Minibinder mutants against a Novosphingobium antibiotic biosynthesis monooxygenase

The target was antibiotic biosynthesis monooxygenase from an unclassified Novosphingobium.

Target sequence: MALVHSYQLIARPGSESALGAALEALGEAAKAIAGSQGAMVLQDRKEPQKFLFLEFWDGEESRKAAGSQLPKEVMGQIMAALGGPLQMADWDRLAG

Starting minibinder: SLVEEGERLLERILKEGGDMEKVKKLLDELERVVERAGTKKELERFRELKREFLRKVAGVKDPWEKAQVFGNFIEEAEEVVKKLQ

All structures and binding effects described here were predicted by computation, not measured in a laboratory.

Following E7Y, A67L and Q68V, the binder was predicted to bind less tightly than the start, which remained the working design. The mutant could not be placed reliably on the target. In binder helix 4, Q68 had hydrogen-bonded to the backbone of target L86 and rested against L86 and M88, whereas A67 only grazed the target and E7 made no lasting contact. Valine cannot form that side-chain bond, although any of the mutations may have contributed.

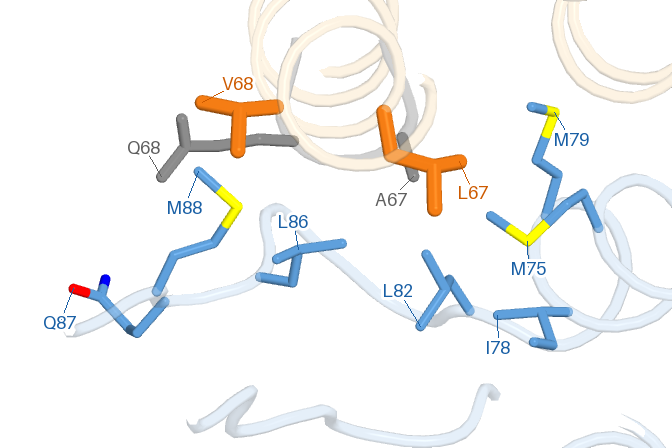
A67L and Q68V, with old side chains in gray, new ones in orange, and target residues including M79, L86 and M88 in blue. Each close-up shows one of several predicted models, with close polar atoms joined by dashes; the text follows the consensus of the predictions, so the two can differ.

With L14T, E75I and E78Y, predicted engagement with the target was preserved, and the mutations were not kept. In binder helix 1, T14 traded leucine's contact with target M79 for hydrogen bonds to target R12 and the A80 backbone. Binder I75 reached target G84 as well as P85, A67 settled against target M79, and Y78 found no stable partner. Gains and losses may have cancelled.

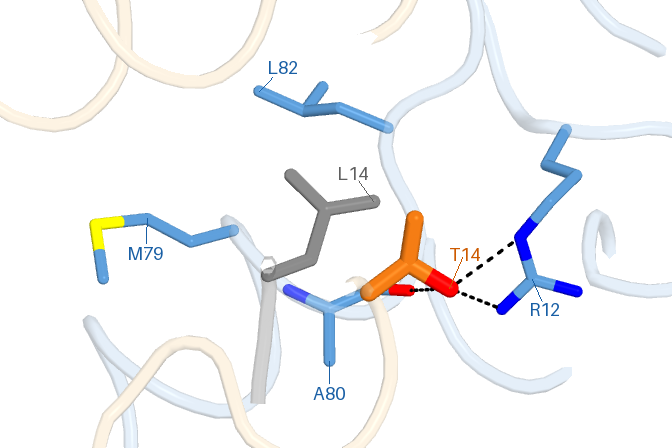
L14T beside target R12, M79, A80 and L82.

E75H strengthened the modelled interaction and entered the working design. The glutamate, in helix 4, had touched P85 in a target loop, while histidine lay against both G84 and P85. Binder N72 also gained a hydrogen bond to the backbone of target L86. A flat, largely neutral ring plausibly suited this loop better than a carboxylate.

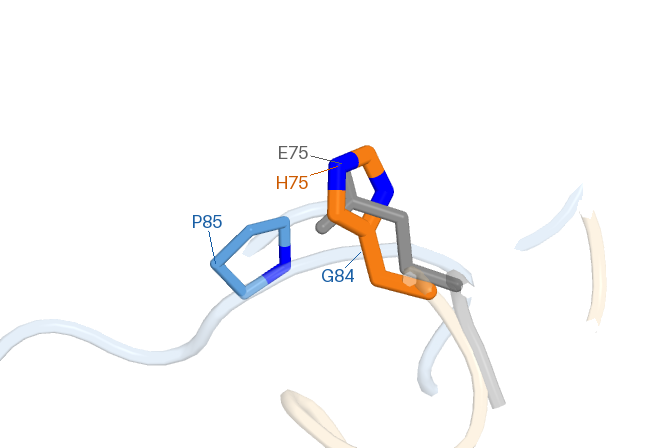
E75H beside target G84 and P85.

Relative to the working design, F70S was predicted to strongly disfavor complex formation and was dropped. The helix 4 phenylalanine had pressed against target M79, which serine hardly reached, and the hydrogen bond from binder N72 disappeared. The methionine probably needed a larger nonpolar partner.

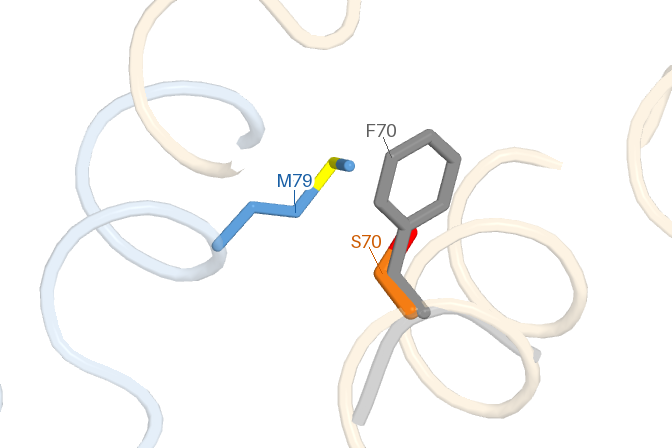
F70S beside target M79.

The model suggested that L14M, E65Y and F70D left affinity far lower than before, and they were discarded. No dependable complex emerged. Binder L14 and F70 had both contacted target M79, while E65 only brushed target M88. Placing aspartate's charge beside the methionine was a likely cost, though it was not tested alone.

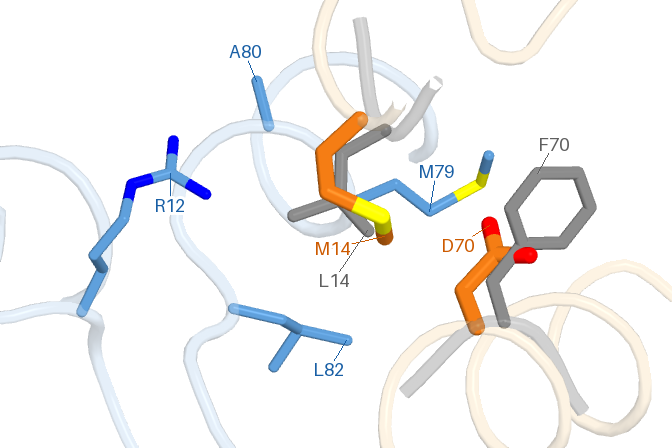
L14M and F70D with target R12, M79, A80 and L82.

The predicted effect of A67I on affinity was beneficial, and it was carried forward. Alanine in helix 4 had only skimmed target M79, L82 and L86. Isoleucine nestled against all of them, plus target M75 and I78, apparently filling a hydrophobic hollow. Binder K66 regained its contact with target M79, although N72 lost its hydrogen bond and H75 no longer rested on target G84.

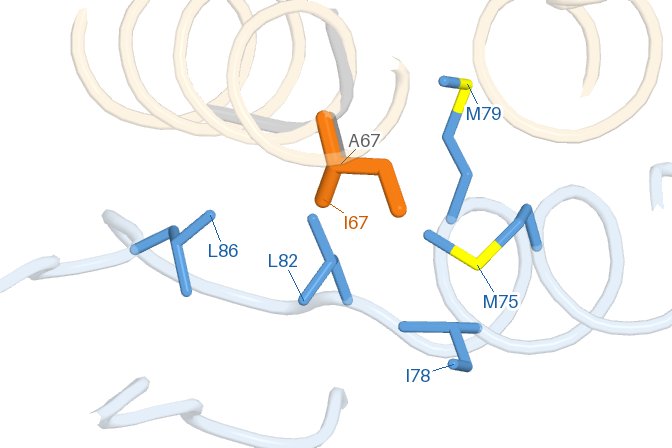
A67I among target M75, I78, M79, L82 and L86.

Following K66L, the binder was expected to bind much less tightly, so lysine stayed. K66 in helix 4 had lain against target M79, whereas leucine made no persistent contact. Lysine's long, flexible chain may have reached where a shorter, branched one could not.

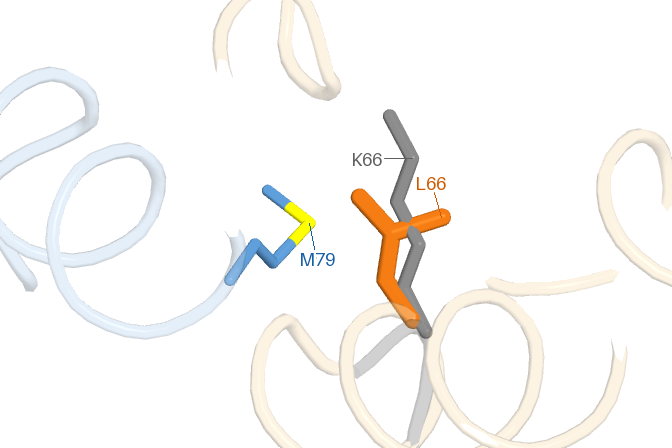
K66L beside target M79.

When the binder took on L14E, K66L and I67N, its predicted engagement was severely impaired, and none was kept. Its position on the target became uncertain. All the original side chains had contacted target M79, and I67 also occupied the neighboring hollow. K66L was already costly alone, and polar groups facing this oily surface may have added to the damage.

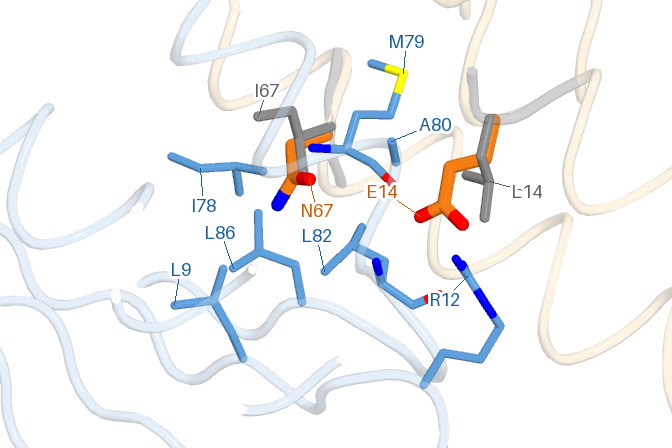
I67N and L14E, overlaid on the earlier design's pose, with target residues including R12, M79, L82 and L86.

Together, K15A, W64E and F70R greatly weakened the computed interaction and were rejected. The model found no convincing arrangement. Binder W64 in helix 4 had sat among target Y7, L9, L26, F53, M75, I78 and L86 and hydrogen-bonded to target E55. Replacing both it and F70 with charged residues probably mattered more than losing binder K15, which scarcely met target A80, but the effects were not separated.

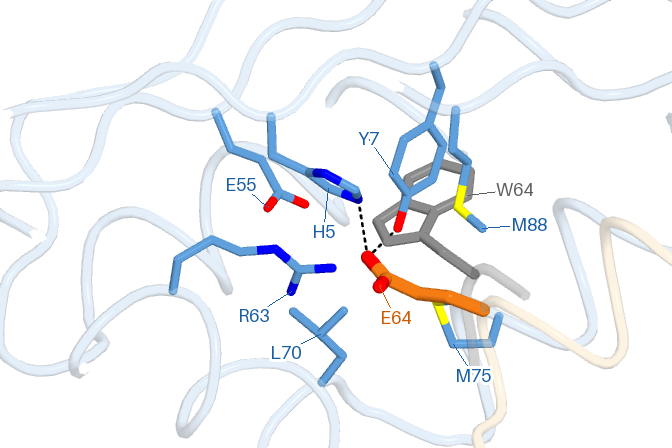
W64E with target residues including Y7, E55, M75 and M88.

Compared with the working design, K40E, L43I and K66F seemed in the model to strongly disfavor complex formation, and were set aside. Positions 40 and 43 in binder helix 3 had no stable target contact before or after, and F66 still touched target M79. Target R12 exchanged its salt bridge with binder E11 for one with binder E78. These contacts did not readily explain so large a loss.

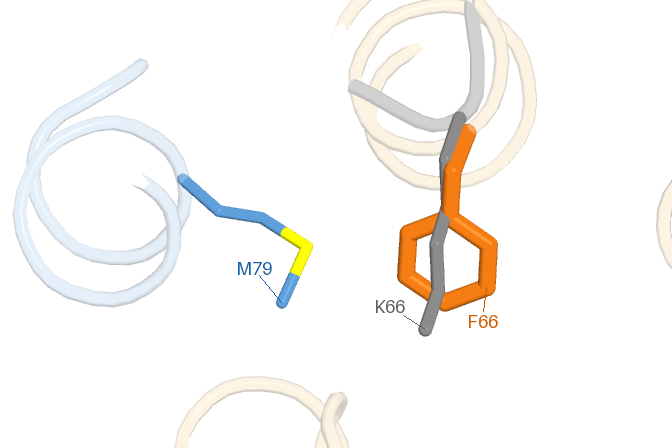
K66F beside target M79.

The model suggested that I67E left affinity much lower, so isoleucine was retained. No trustworthy bound structure was obtained. Glutamate in the hollow lined by target M75, I78, M79, L82 and L86 would presumably have to shed water with no opposite charge to compensate.

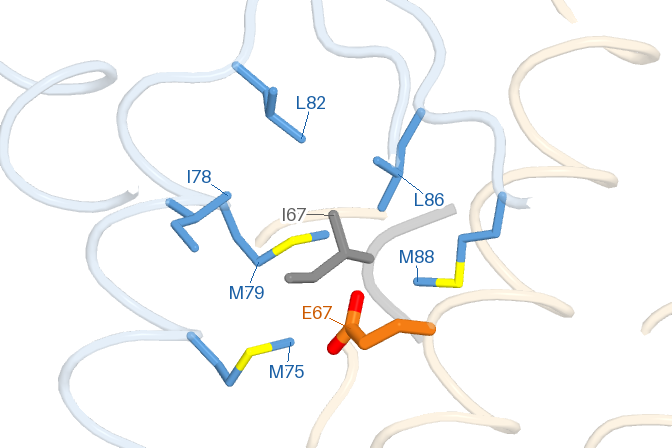
I67E with target residues including M75, I78, M79, L82 and L86.

The expected effect of L2S, L10E and K15E on affinity was beneficial, and all three helix 1 mutations joined the working design. Where K15 had only grazed target A80, E15 formed a salt bridge with target R12. Binder positions 2 and 10 made no sustained target contact in either form. The new charge pair was the most visible explanation, but no mutant isolated it.

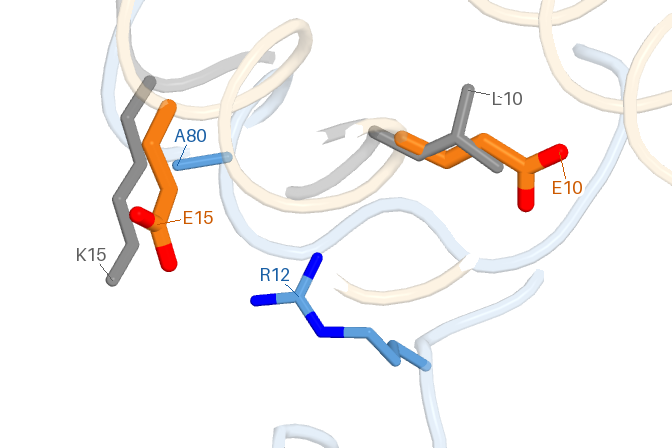
K15E and L10E with target R12 and A80.

Following K66Y, the binder was predicted to hold the target far less tightly, and the mutation was dropped. Tyrosine kept the contact with target M79, but binder E11 came away from target R12, and binder L14 from target M79 and L82. The ring may have disturbed the seating of helix 1.

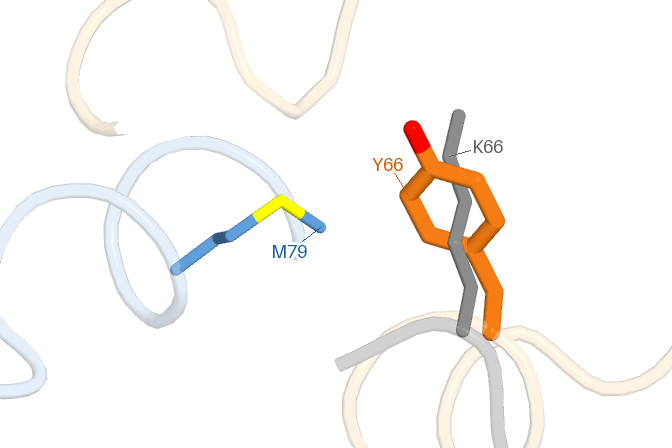
K66Y beside target M79.

With F70N, modelled engagement was impaired, and phenylalanine stayed. Asparagine still lay against target M79, so no lost partner accounted for the result. A small polar amide probably covered the methionine less effectively than an aromatic ring, consistent with the serine mutant.

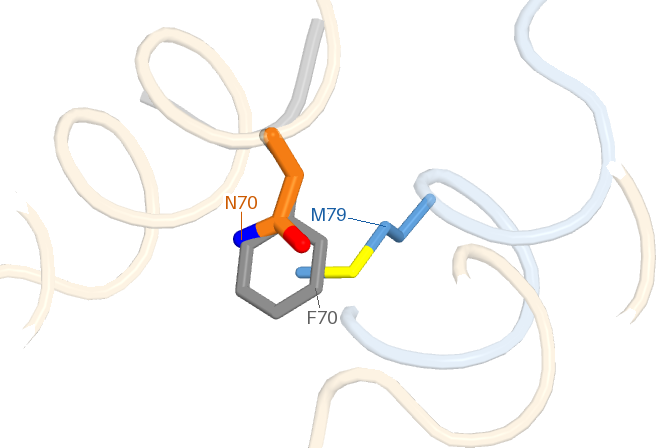
F70N beside target M79.

K66W sharply weakened the predicted interaction and was not adopted. Tryptophan touched target M79 as lysine had, while binder L14 lost target L82. Since leucine and tyrosine had also fared badly on their own, lysine's slender shape or its charge probably mattered, though the contacts did not show which.

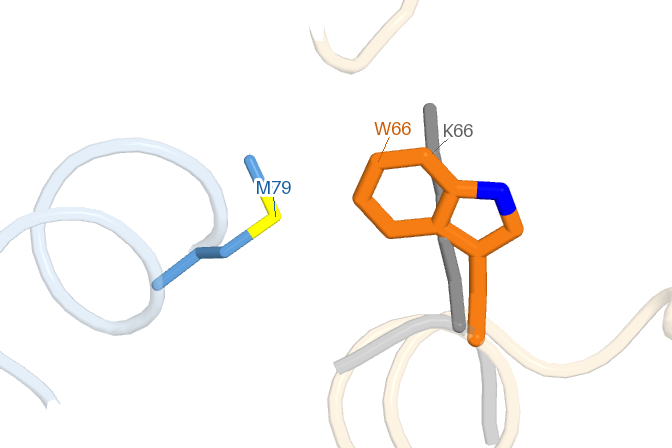
K66W beside target M79.

Relative to the working design, P63S was computed to disfavor complex formation and was rejected. Proline at the start of binder helix 4 had touched target G67, L70 and M75, of which serine kept only M75. The ring likely supplied a compact nonpolar surface and may also have steadied the helix's first turn.

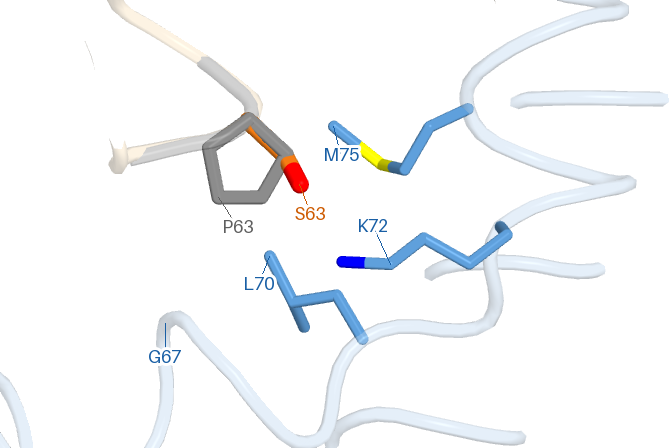
P63S with target G67, L70, K72 and M75.

The model suggested that E11N, L14F and Q68G left affinity lower than before, and the working design stood. Binder N11 still met target R12, and F14 added target G83 to M79 and L82. G68, however, lost the hydrogen bond to target L86 and nearly all of glutamine's packing, while binder I67 lost target L82. Removing glutamine was a plausible cause, but it was not isolated.

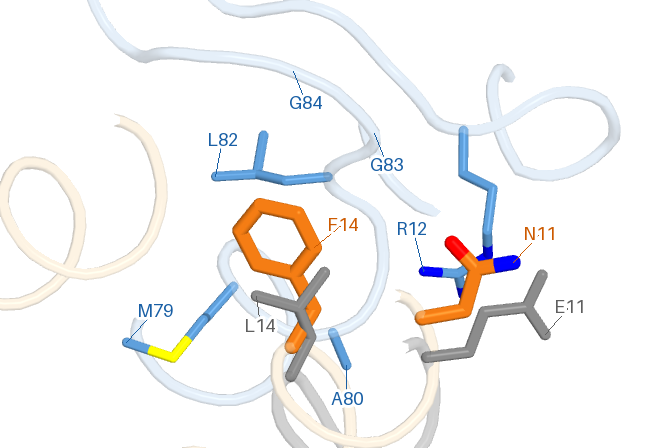
L14F and E11N with target residues including R12, M79, L82 and G83.

The predicted effect of W64M on affinity was highly detrimental, so tryptophan stayed. Methionine touched target Y7, M75, L86 and M88, but no longer reached L9, L26, F53 or I78 and lost the hydrogen bond to E55. The salt bridge between binder D62 and target R63 also went, as did the contacts of binder P63 with target L70 and binder K66 with target M79. Hydrophobicity alone seemed insufficient without tryptophan's size and ring NH.

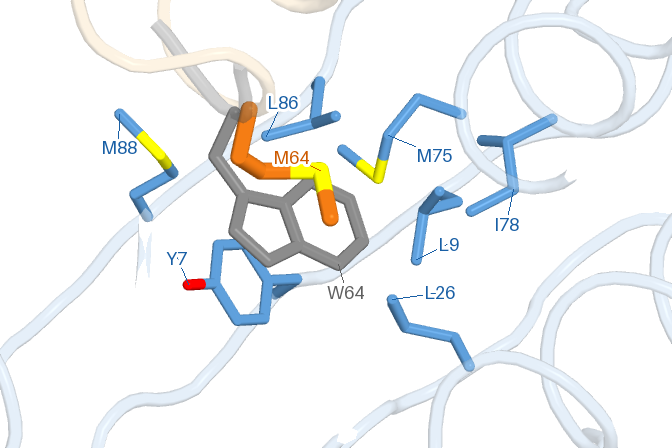
W64M with target residues including Y7, L9, L26, M75 and L86.

The best design overall carried L2S, L10E, K15E, A67I and E75H, and was predicted to bind far better than the start.

Final sequence: SSVEEGERLEERILEEGGDMEKVKKLLDELERVVERAGTKKELERFRELKREFLRKVAGVKDPWEKIQVFGNFIHEAEEVVKKLQ

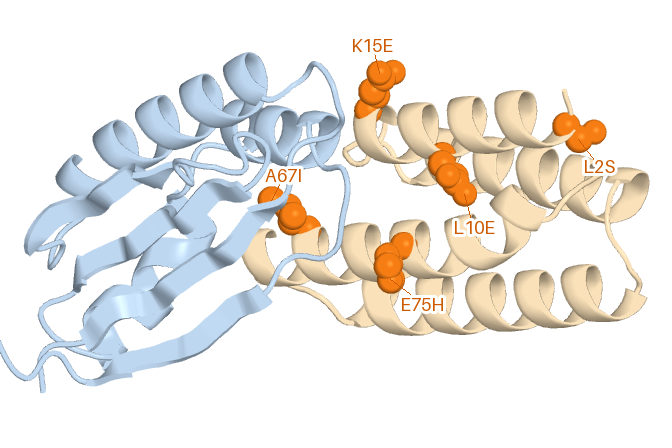
The whole final complex, with the target in pale blue, the binder in pale orange and side chains that differ from the start as orange spheres.

The predictions favored an interface carried mainly by binder helix 4. They preferred tryptophan at 64 to fill the nonpolar pocket beside target E55, and isoleucine at 67 for the hollow between target M75 and L86. Around target M79, they favored phenylalanine at binder position 70 and a flexible lysine at 66. Proline suited binder position 63, and histidine at 75 suited the target loop at P85. On evidence from combined mutations only, they also favored glutamine at 68 to bond to the target backbone, and an acidic residue at 15 facing target R12.

The changes to avoid, according to the predictions, were shrinking binder W64, putting a charge at 67, making 63 or 70 small and polar, and replacing K66 with leucine or an aromatic residue. Added hydrophobic bulk appeared to help where the target had a hollow shaped to receive it, and could be very costly at the next position along.